Engineer: A phenylalanine on one strand of our target, a bacterial phytanoyl-CoA dioxygenase, has several hydrophobic binder side chains gathered around it. The binder is a 70-residue minibinder.

Target: MVRLPYYGGPPFRDAIDTAVLHAAFDQIVGQGRWRPRRDVGTFPVRFPHPDDPGDDGWHVDLSFPGEASNPNETQDFSAWRVNITSRGRALLLLFLFSDVGDDDAPTRIRVGSHLPMARYLAPAGDAGRAHMMLEQMGSDCPVALATGAAGTVYLCHPFLVHAAQKHRGTRPRFLAQPPLHLAEPYRLERSEGDYSPVEVAIRLALGRI

Starting binder: SPLREKPKPDVALDVRDRDDGKLRRYEFAFADRPDGSVEVRVTIIDDDGEEVLDLDLDEFRDFLKRLARN

The predicted pose of the binder on its target:
């Protein structure tokens, strides 16, 4: 797999900075509750290959630096964590920049796995949990493949368990997986009751609905 | 040649080159050959003009590795 450095030019800015996506972010996360991005971040390009990729473990992405994180080591994620309010991540985004069929290494998603994941995170509170390599989390959930034509964008709950896979196709897969950033952590209690759909799903998992 | 007209690219990237500060557009178009191999046309565009490369997948991987070290 070849990892390109981030690209902020017009094609990527146009992909992430559209009125349609902004409207979807307002609806799913909440108006004023997310931060715009200017680029798609790191841009992995996966080539067809007969061997397993080594990065095909079931996981949730780490989203904020824990107390042990060294801020001067910007590429060291060993102290990074995920917590019940999804600090640092509003959504997982999957941008298909090439056509992705069943054999083109589509991301595997455990559908509904954000619910048991929320229950797993809740006891850890704001400190959250590290080491989000979770083979068993949501293992009874159905698996969907993030396929589609170039230009497809998947808007995923930040707690969805997902995995890469081997590329059995013929053409390189161009996929960007940037976080959408929160302006503020999600809230599980709101006096006005104005919960976003992401917050509703977490509350449902915890029996608060 | 079936490639006389510029094909619509399958992928396009804009990259600012660190060495000279120029913004370059890279366009990739994939085509199947009769023998089952894949050909990649790379078009590189800047304010001075364009350059076209015809690569196989191994050459394209090497091209992307060099681009990633930019």
């Amino acid at each position: 797999m070849v990892r390109l450095p981030y690209y902020g030019g017009p094609p990527f800015r146009d992909a992430i900075d559209t009125a349609v996506l902004h409207a979807a972010f307002d609806q799913i996360v909440g108006q004023g509750r997310w931060r715009p991005r200017r680029d798609v971040g790191t841009f992995p390009v996966r080539f067809p290959h007969p061997d397993d990729p080594g990065d095909d473990g079931w996981h949730v992405d780490l989203s904020f630096p824990g107390e042990a994180s060294n801020p001067n080591e910007t590429q060291d994620f060993s102290a990074w964590r995920v917590n019940i309010t999804s600090r640092g991540r509003a959504l997982l985004l999957l941008f298909l920049f090439s056509d992705v069929g069943d054999d083109d290494a589509p991301t595997r998603i455990r559908v509904g796995s954000h619910l048991p994941m929320a229950r797993y995170l809740a006891p850890a509170g704001d400190a959250g949990r590290a080491h989000m390599m979770l083979e068993q989390m949501g293992s009874d959930c159905p698996v969907a493949l993030a396929t589609g034509a170039a230009g497809t964008v998947y808007l995923c709950h930040p707690f969805l368990v997902h995995a890469a896979q081997k590329h059995r196709g013929t053409r390189p897969r161009f996929l960007a997986q940037p976080p959408l950033h929160l302006a503020e952590p999600y809230r599980l209690e709101r006096s006005e009751g104005d919960y976003s759909p992401v917050e509703v799903a977490i509350r449902l998992a915890l029996g608060r609905i | 040649s079936p490639l006389r007209e510029k094909p619509k690219p399958d992928v396009a990237l804009d990259v600012r080159d660190r060495d000279d500060g120029k913004l370059r557009r890279y366009e990739f178009a994939f085509a199947d050959r009769p023998d089952g191999s894949v050909e990649v046309r790379v078009t590189i565009i800047d304010d001075d003009g364009e350059e076209v490369l015809d690569l196989d997948l191994d050459e394209f991987r090497d091209f992307l590795k060099r681009l990633a070290r930019n």

What holds them together?

Analyst: That phenylalanine is target F174, met by binder V11, F28, F30 and F60. The binder's strands also reach target loops around Y7 and R171, while its helix covers target V2, L4 and F47. All structures and binding changes here are computed predictions, with no measurements behind them.

Engineer: The first step makes R61L and L64W in the binder's helix. R61 rests on target F47, and L64 on target V2, L4, V45 and F47. What happens?

Analyst: A large predicted loss, with no reliable placement of the binder. Tryptophan may be too bulky for the leucine's niche, though losing the arginine could also matter. The starting design stays.

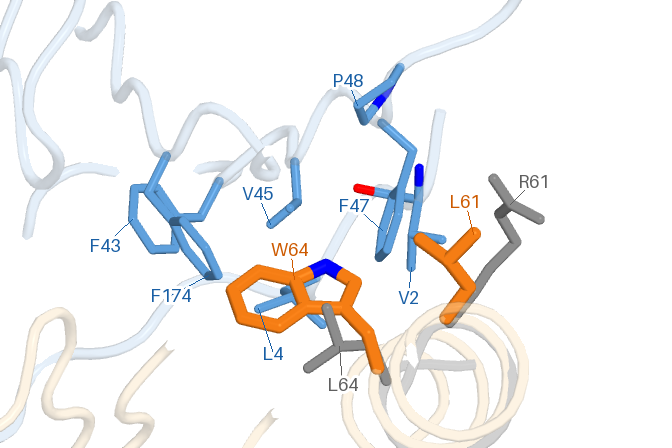
R61L and L64W laid onto the earlier pose near target V2, L4, V45 and F47, with old side chains gray, new ones orange and target residues blue. Dashes in these pictures mark polar contacts in a single prediction; only those that persist from model to model count as bonds in the text.

Engineer: What about D14F with F30Y? On the binder's first strand, D14 lies against target G9 and P10. On the second, F30 touches target R171, P172 and F174.

Analyst: The pair comes out ahead in the prediction and becomes the best design so far. F14 meets target P11, while Y30 stays on R171 and P172 and hydrogen-bonds to the P172 backbone. Aromatic rings pack well on proline, and tyrosine adds a hydroxyl donor, so either mutation could be helping.

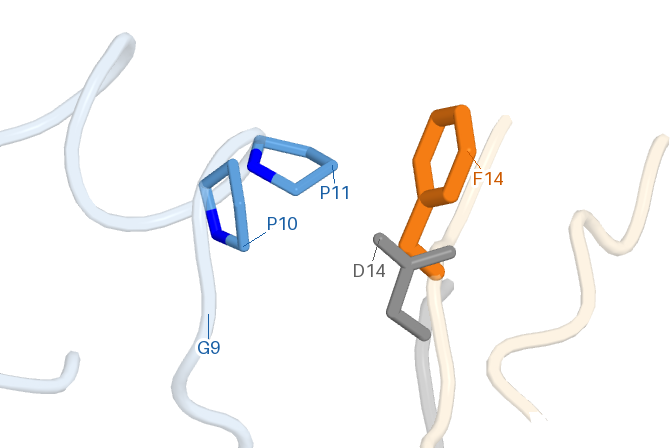
D14F beside target G9, P10 and P11.

Engineer: From there, take F28Y and Y30L. Binder F28 sits on target F174, and Y30 has that new hydrogen bond.

Analyst: Together they are expected to reduce affinity sharply, so neither is kept. Y28 still meets target F174 and L30 still meets R171 and P172, but leucine cannot make the hydrogen bond. That may be the cost, or the hydroxyl at 28 may suit its greasy surroundings poorly.

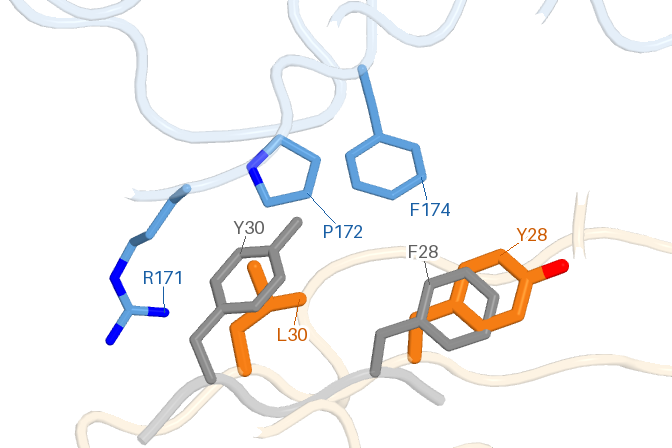
F28Y and Y30L with target R171, P172 and F174.

Engineer: And V11A with R61Q? Binder V11, on the first strand, now touches target S98 and F174, and R61 lies on target F47.

Analyst: This variant falls behind in the prediction and is dropped. A11 holds only target F174, while Q61 keeps F47 and adds V2. Alanine probably fills less of the space beside the target's ring, but the glutamine may share the blame.

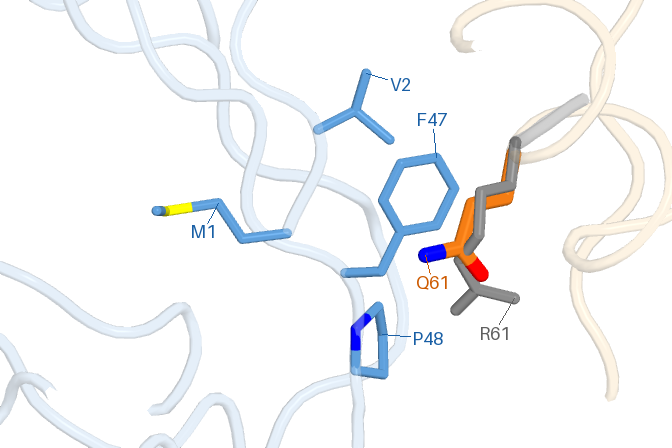
R61Q near target V2, F47 and P48.

Engineer: Next are Y30Q and A68S. Binder Y30 lies along target R171 and P172, and A68, just past the helix, touches target L4.

Analyst: The predicted loss is large, and the binder finds no convincing position. Glutamine can donate a hydrogen bond but lacks a broad ring, and serine puts a polar group beside a leucine. Either could hurt, and both are discarded.

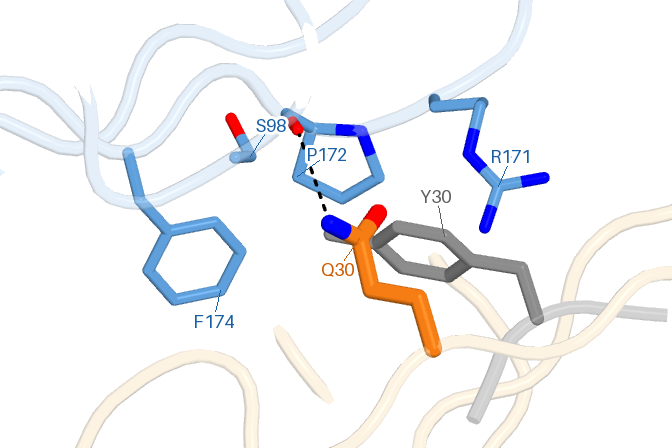
Y30Q with target S98, R171, P172 and F174.

Engineer: Suppose those same two positions, with the same contacts, grow instead, as Y30W and A68L?

Analyst: That comes out far behind in the prediction and is set aside. W30 spreads to target S98 and F174, and L68 to target V2 and P5. However, the backbone hydrogen bond disappears, as does the salt bridge between binder D32 and target R171. Extra bulk seems a poor trade for those polar links.

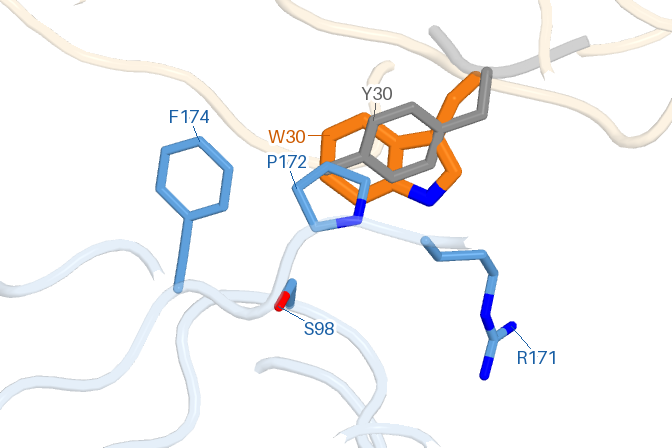
Y30W among target S98, R171, P172 and F174.

Engineer: How about L13Q and V38A? Binder L13, on the first strand, contacts target F43 and F174. V38, on the third, contacts target T170 and R171.

Analyst: Expected affinity drops steeply, with no dependable binding pose, so we keep neither. A polar amide between two phenylalanines is a plausible cause, although trimming the valine also removes packing surface.

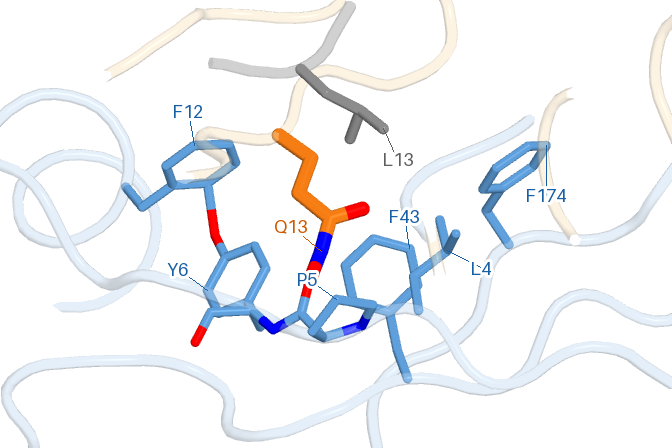
L13Q near target Y6, F12, F43 and F174.

Engineer: Now V15L alone. This first-strand valine of the binder leans on target Y7.

Analyst: It gives a predicted gain and is carried forward. L15 itself only grazes target P5, Y6 and Y7. Elsewhere, binder L13 picks up target F97, and binder R16 and L23 reach target Y7, while binder A68 leaves target L4. The benefit may be indirect, with the longer side chain reseating the strand.

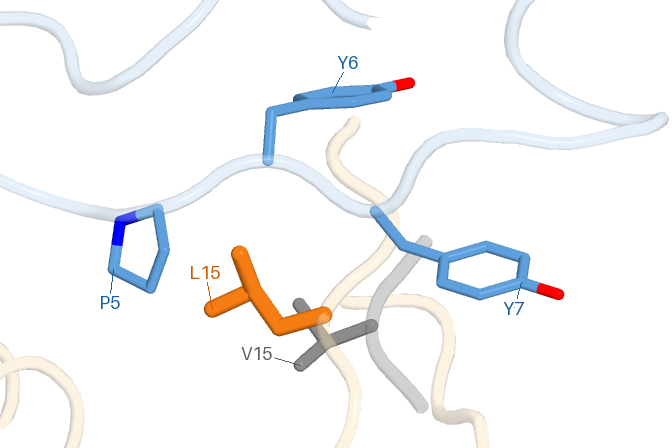
V15L alongside target P5, Y6 and Y7.

Engineer: On that design, what do L13Y and L23F do? Binder L13 touches target Y6, F43, F97 and F174, and L23, on the second strand, touches target Y7 and P11.

Analyst: They bring a large predicted loss and are rejected. Y13 hydrogen-bonds to the backbone of target P5 and packs with L4, F12 and F43, but gives up Y6, F97 and F174. F23 retains only target Y7. Tyrosine may fit the leucine's aromatic pocket badly, though the two mutations cannot be separated.

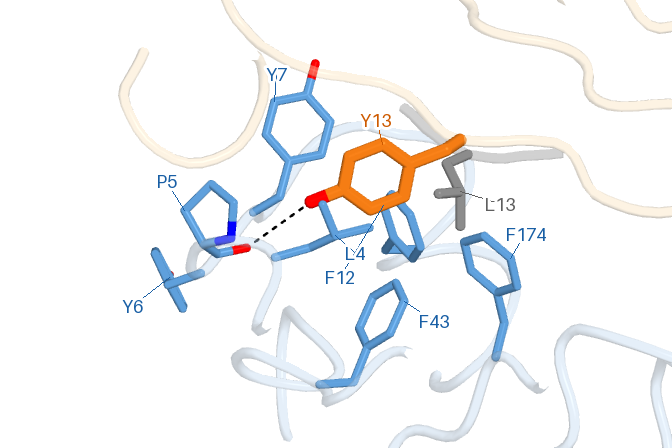
L13Y with target L4, P5, F12, F43 and F174.

Engineer: Consider R16W with D32E. Binder R16, on the first strand, packs and hydrogen-bonds with target Y7. D32, on the second, pairs with target R171.

Analyst: The prediction puts this far behind the best design so far, which stands. Neither new side chain keeps a lasting hold on the target. Glutamate preserves the charge, so its extra length may spoil the salt bridge's geometry, but the lost Y7 contacts could count too.

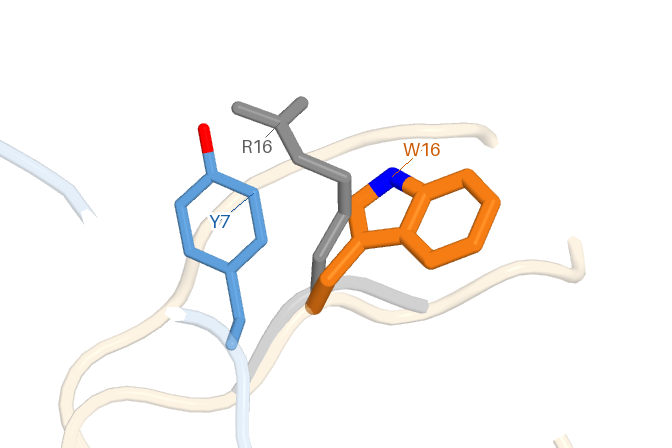
R16W near target Y7.

Engineer: And L67I by itself? This binder helix residue just brushes target L4.

Analyst: Predicted affinity is essentially unchanged, and the mutation is not adopted. I67 sits more fully against target L4, but exchanging similar hydrophobic side chains at this edge seems to matter little.

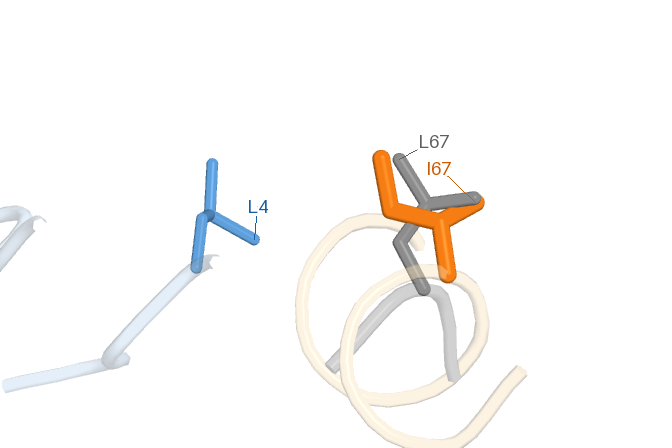
L67I next to target L4.

Engineer: Take V11I with F14D. Binder V11 meets target S98 and F174. F14 rests on target P11, and its backbone hydrogen-bonds to that of target Y7.

Analyst: This is expected to reduce affinity greatly and goes no further. I11 keeps the valine's partners. D14 touches target Y7, G9 and P10 but loses P11 and the hydrogen bond, and binder L13 slips off target F97 and F174. The strand appears to shift, whether from losing the ring or from crowding at 11.

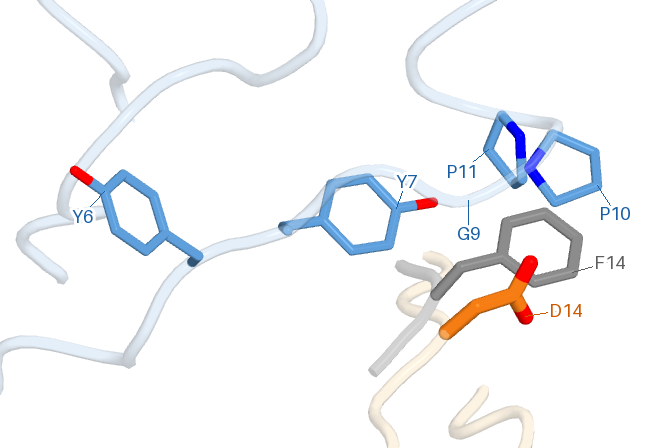
F14D beside target Y7, G9, P10 and P11.

Engineer: What if D32F alone replaces the binder aspartate that pairs with target R171?

Analyst: The result is a large predicted loss, so the aspartate stays. F32 hardly reaches target T170, and the salt bridge is gone. With no other mutation involved, this suggests the charge pair matters, which also fits the glutamate variant that lost it.

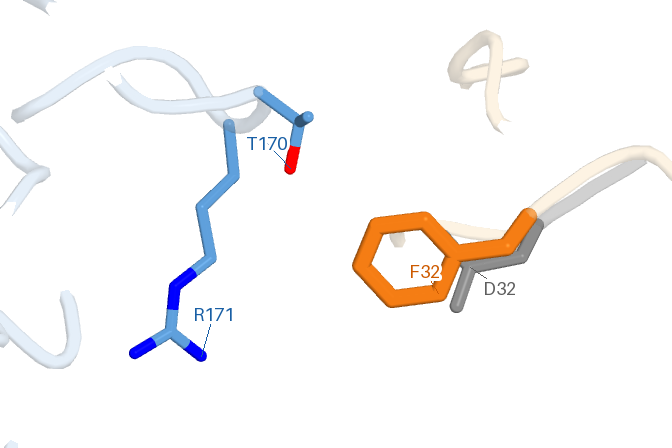
D32F near target T170 and R171.

Engineer: Then Y26H together with L67I? Binder Y26, on the second strand, has no consistent target contact, and L67 skims target L4.

Analyst: The combination is expected to enhance affinity and becomes the best design so far. H26 also stays clear of the target, and I67 only grazes target L4 and P5. Target Y7 gains packing from binder L13 and a backbone hydrogen bond with F14, but loses packing from R16 and L23. Since L67I alone was neutral, Y26H or the pairing probably deserves credit, but the contacts do not show why.

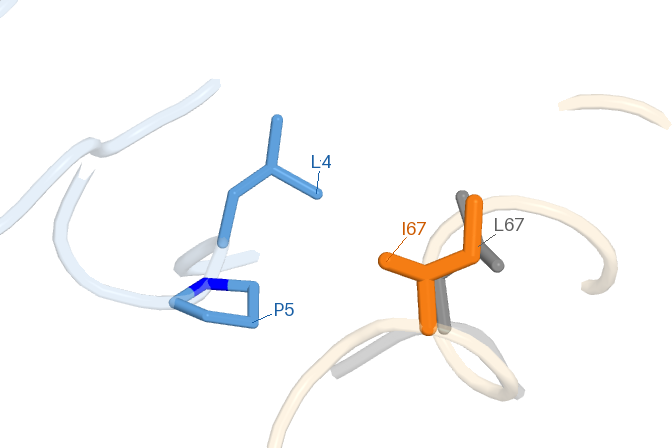
L67I near target L4 and P5.

Engineer: What does V11S do to that design? Binder V11 still packs against target S98 and F174.

Analyst: It comes out far behind in the prediction and is not kept. S11 makes only glancing contact with target F97 and F174. Binder L13 loses target Y7 and F97, and binder L23 loses target P11. A small polar residue here apparently loosens the neighboring interface as well.

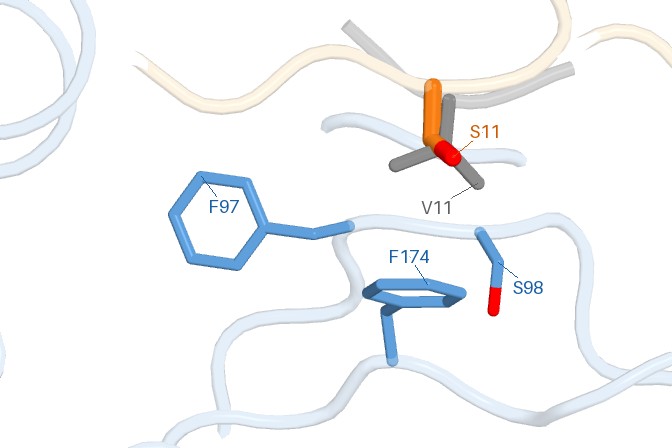
V11S with target F97, S98 and F174.

Engineer: Which design is best overall?

Analyst: The one carrying D14F, V15L, Y26H, F30Y and L67I. It is far ahead of the start in the prediction, with a confidently modelled interface.

Final binder: SPLREKPKPDVALFLRDRDDGKLRRHEFAYADRPDGSVEVRVTIIDDDGEEVLDLDLDEFRDFLKRIARN

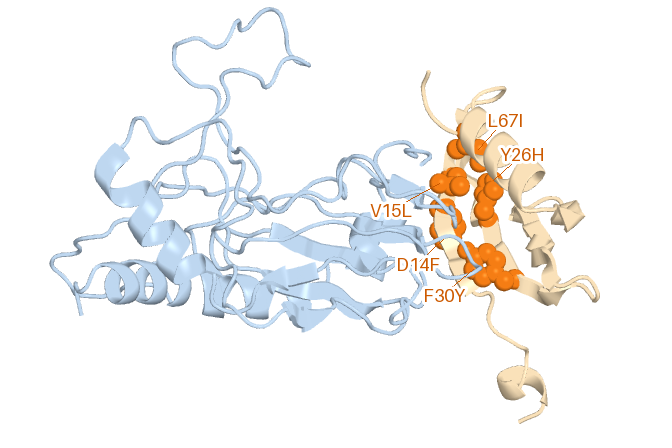
The whole final complex, with the target pale blue, the binder pale orange and side chains that differ from the start as orange spheres.

Engineer: So what does this target want from a binder?

Analyst: The predictions favor a closely fitted hydrophobic patch around target F174, supplied by binder V11, L13, F28, F60 and L64, with the helix also covering target F47. At the rim, they favor binder F14 on target P11, leucine at 15, Y30 hydrogen-bonded to the backbone of target P172, and the short acidic D32 opposite target R171.

They disfavor serine at binder position 11 and phenylalanine at 32, the two losses traced to single mutations. Paired mutations also suggest avoiding polar residues at 13, tryptophan at 64, and leucine, glutamine or tryptophan at 30. Added contacts do not guarantee a predicted gain, especially when they come at the expense of the hydrogen bond or the salt bridge.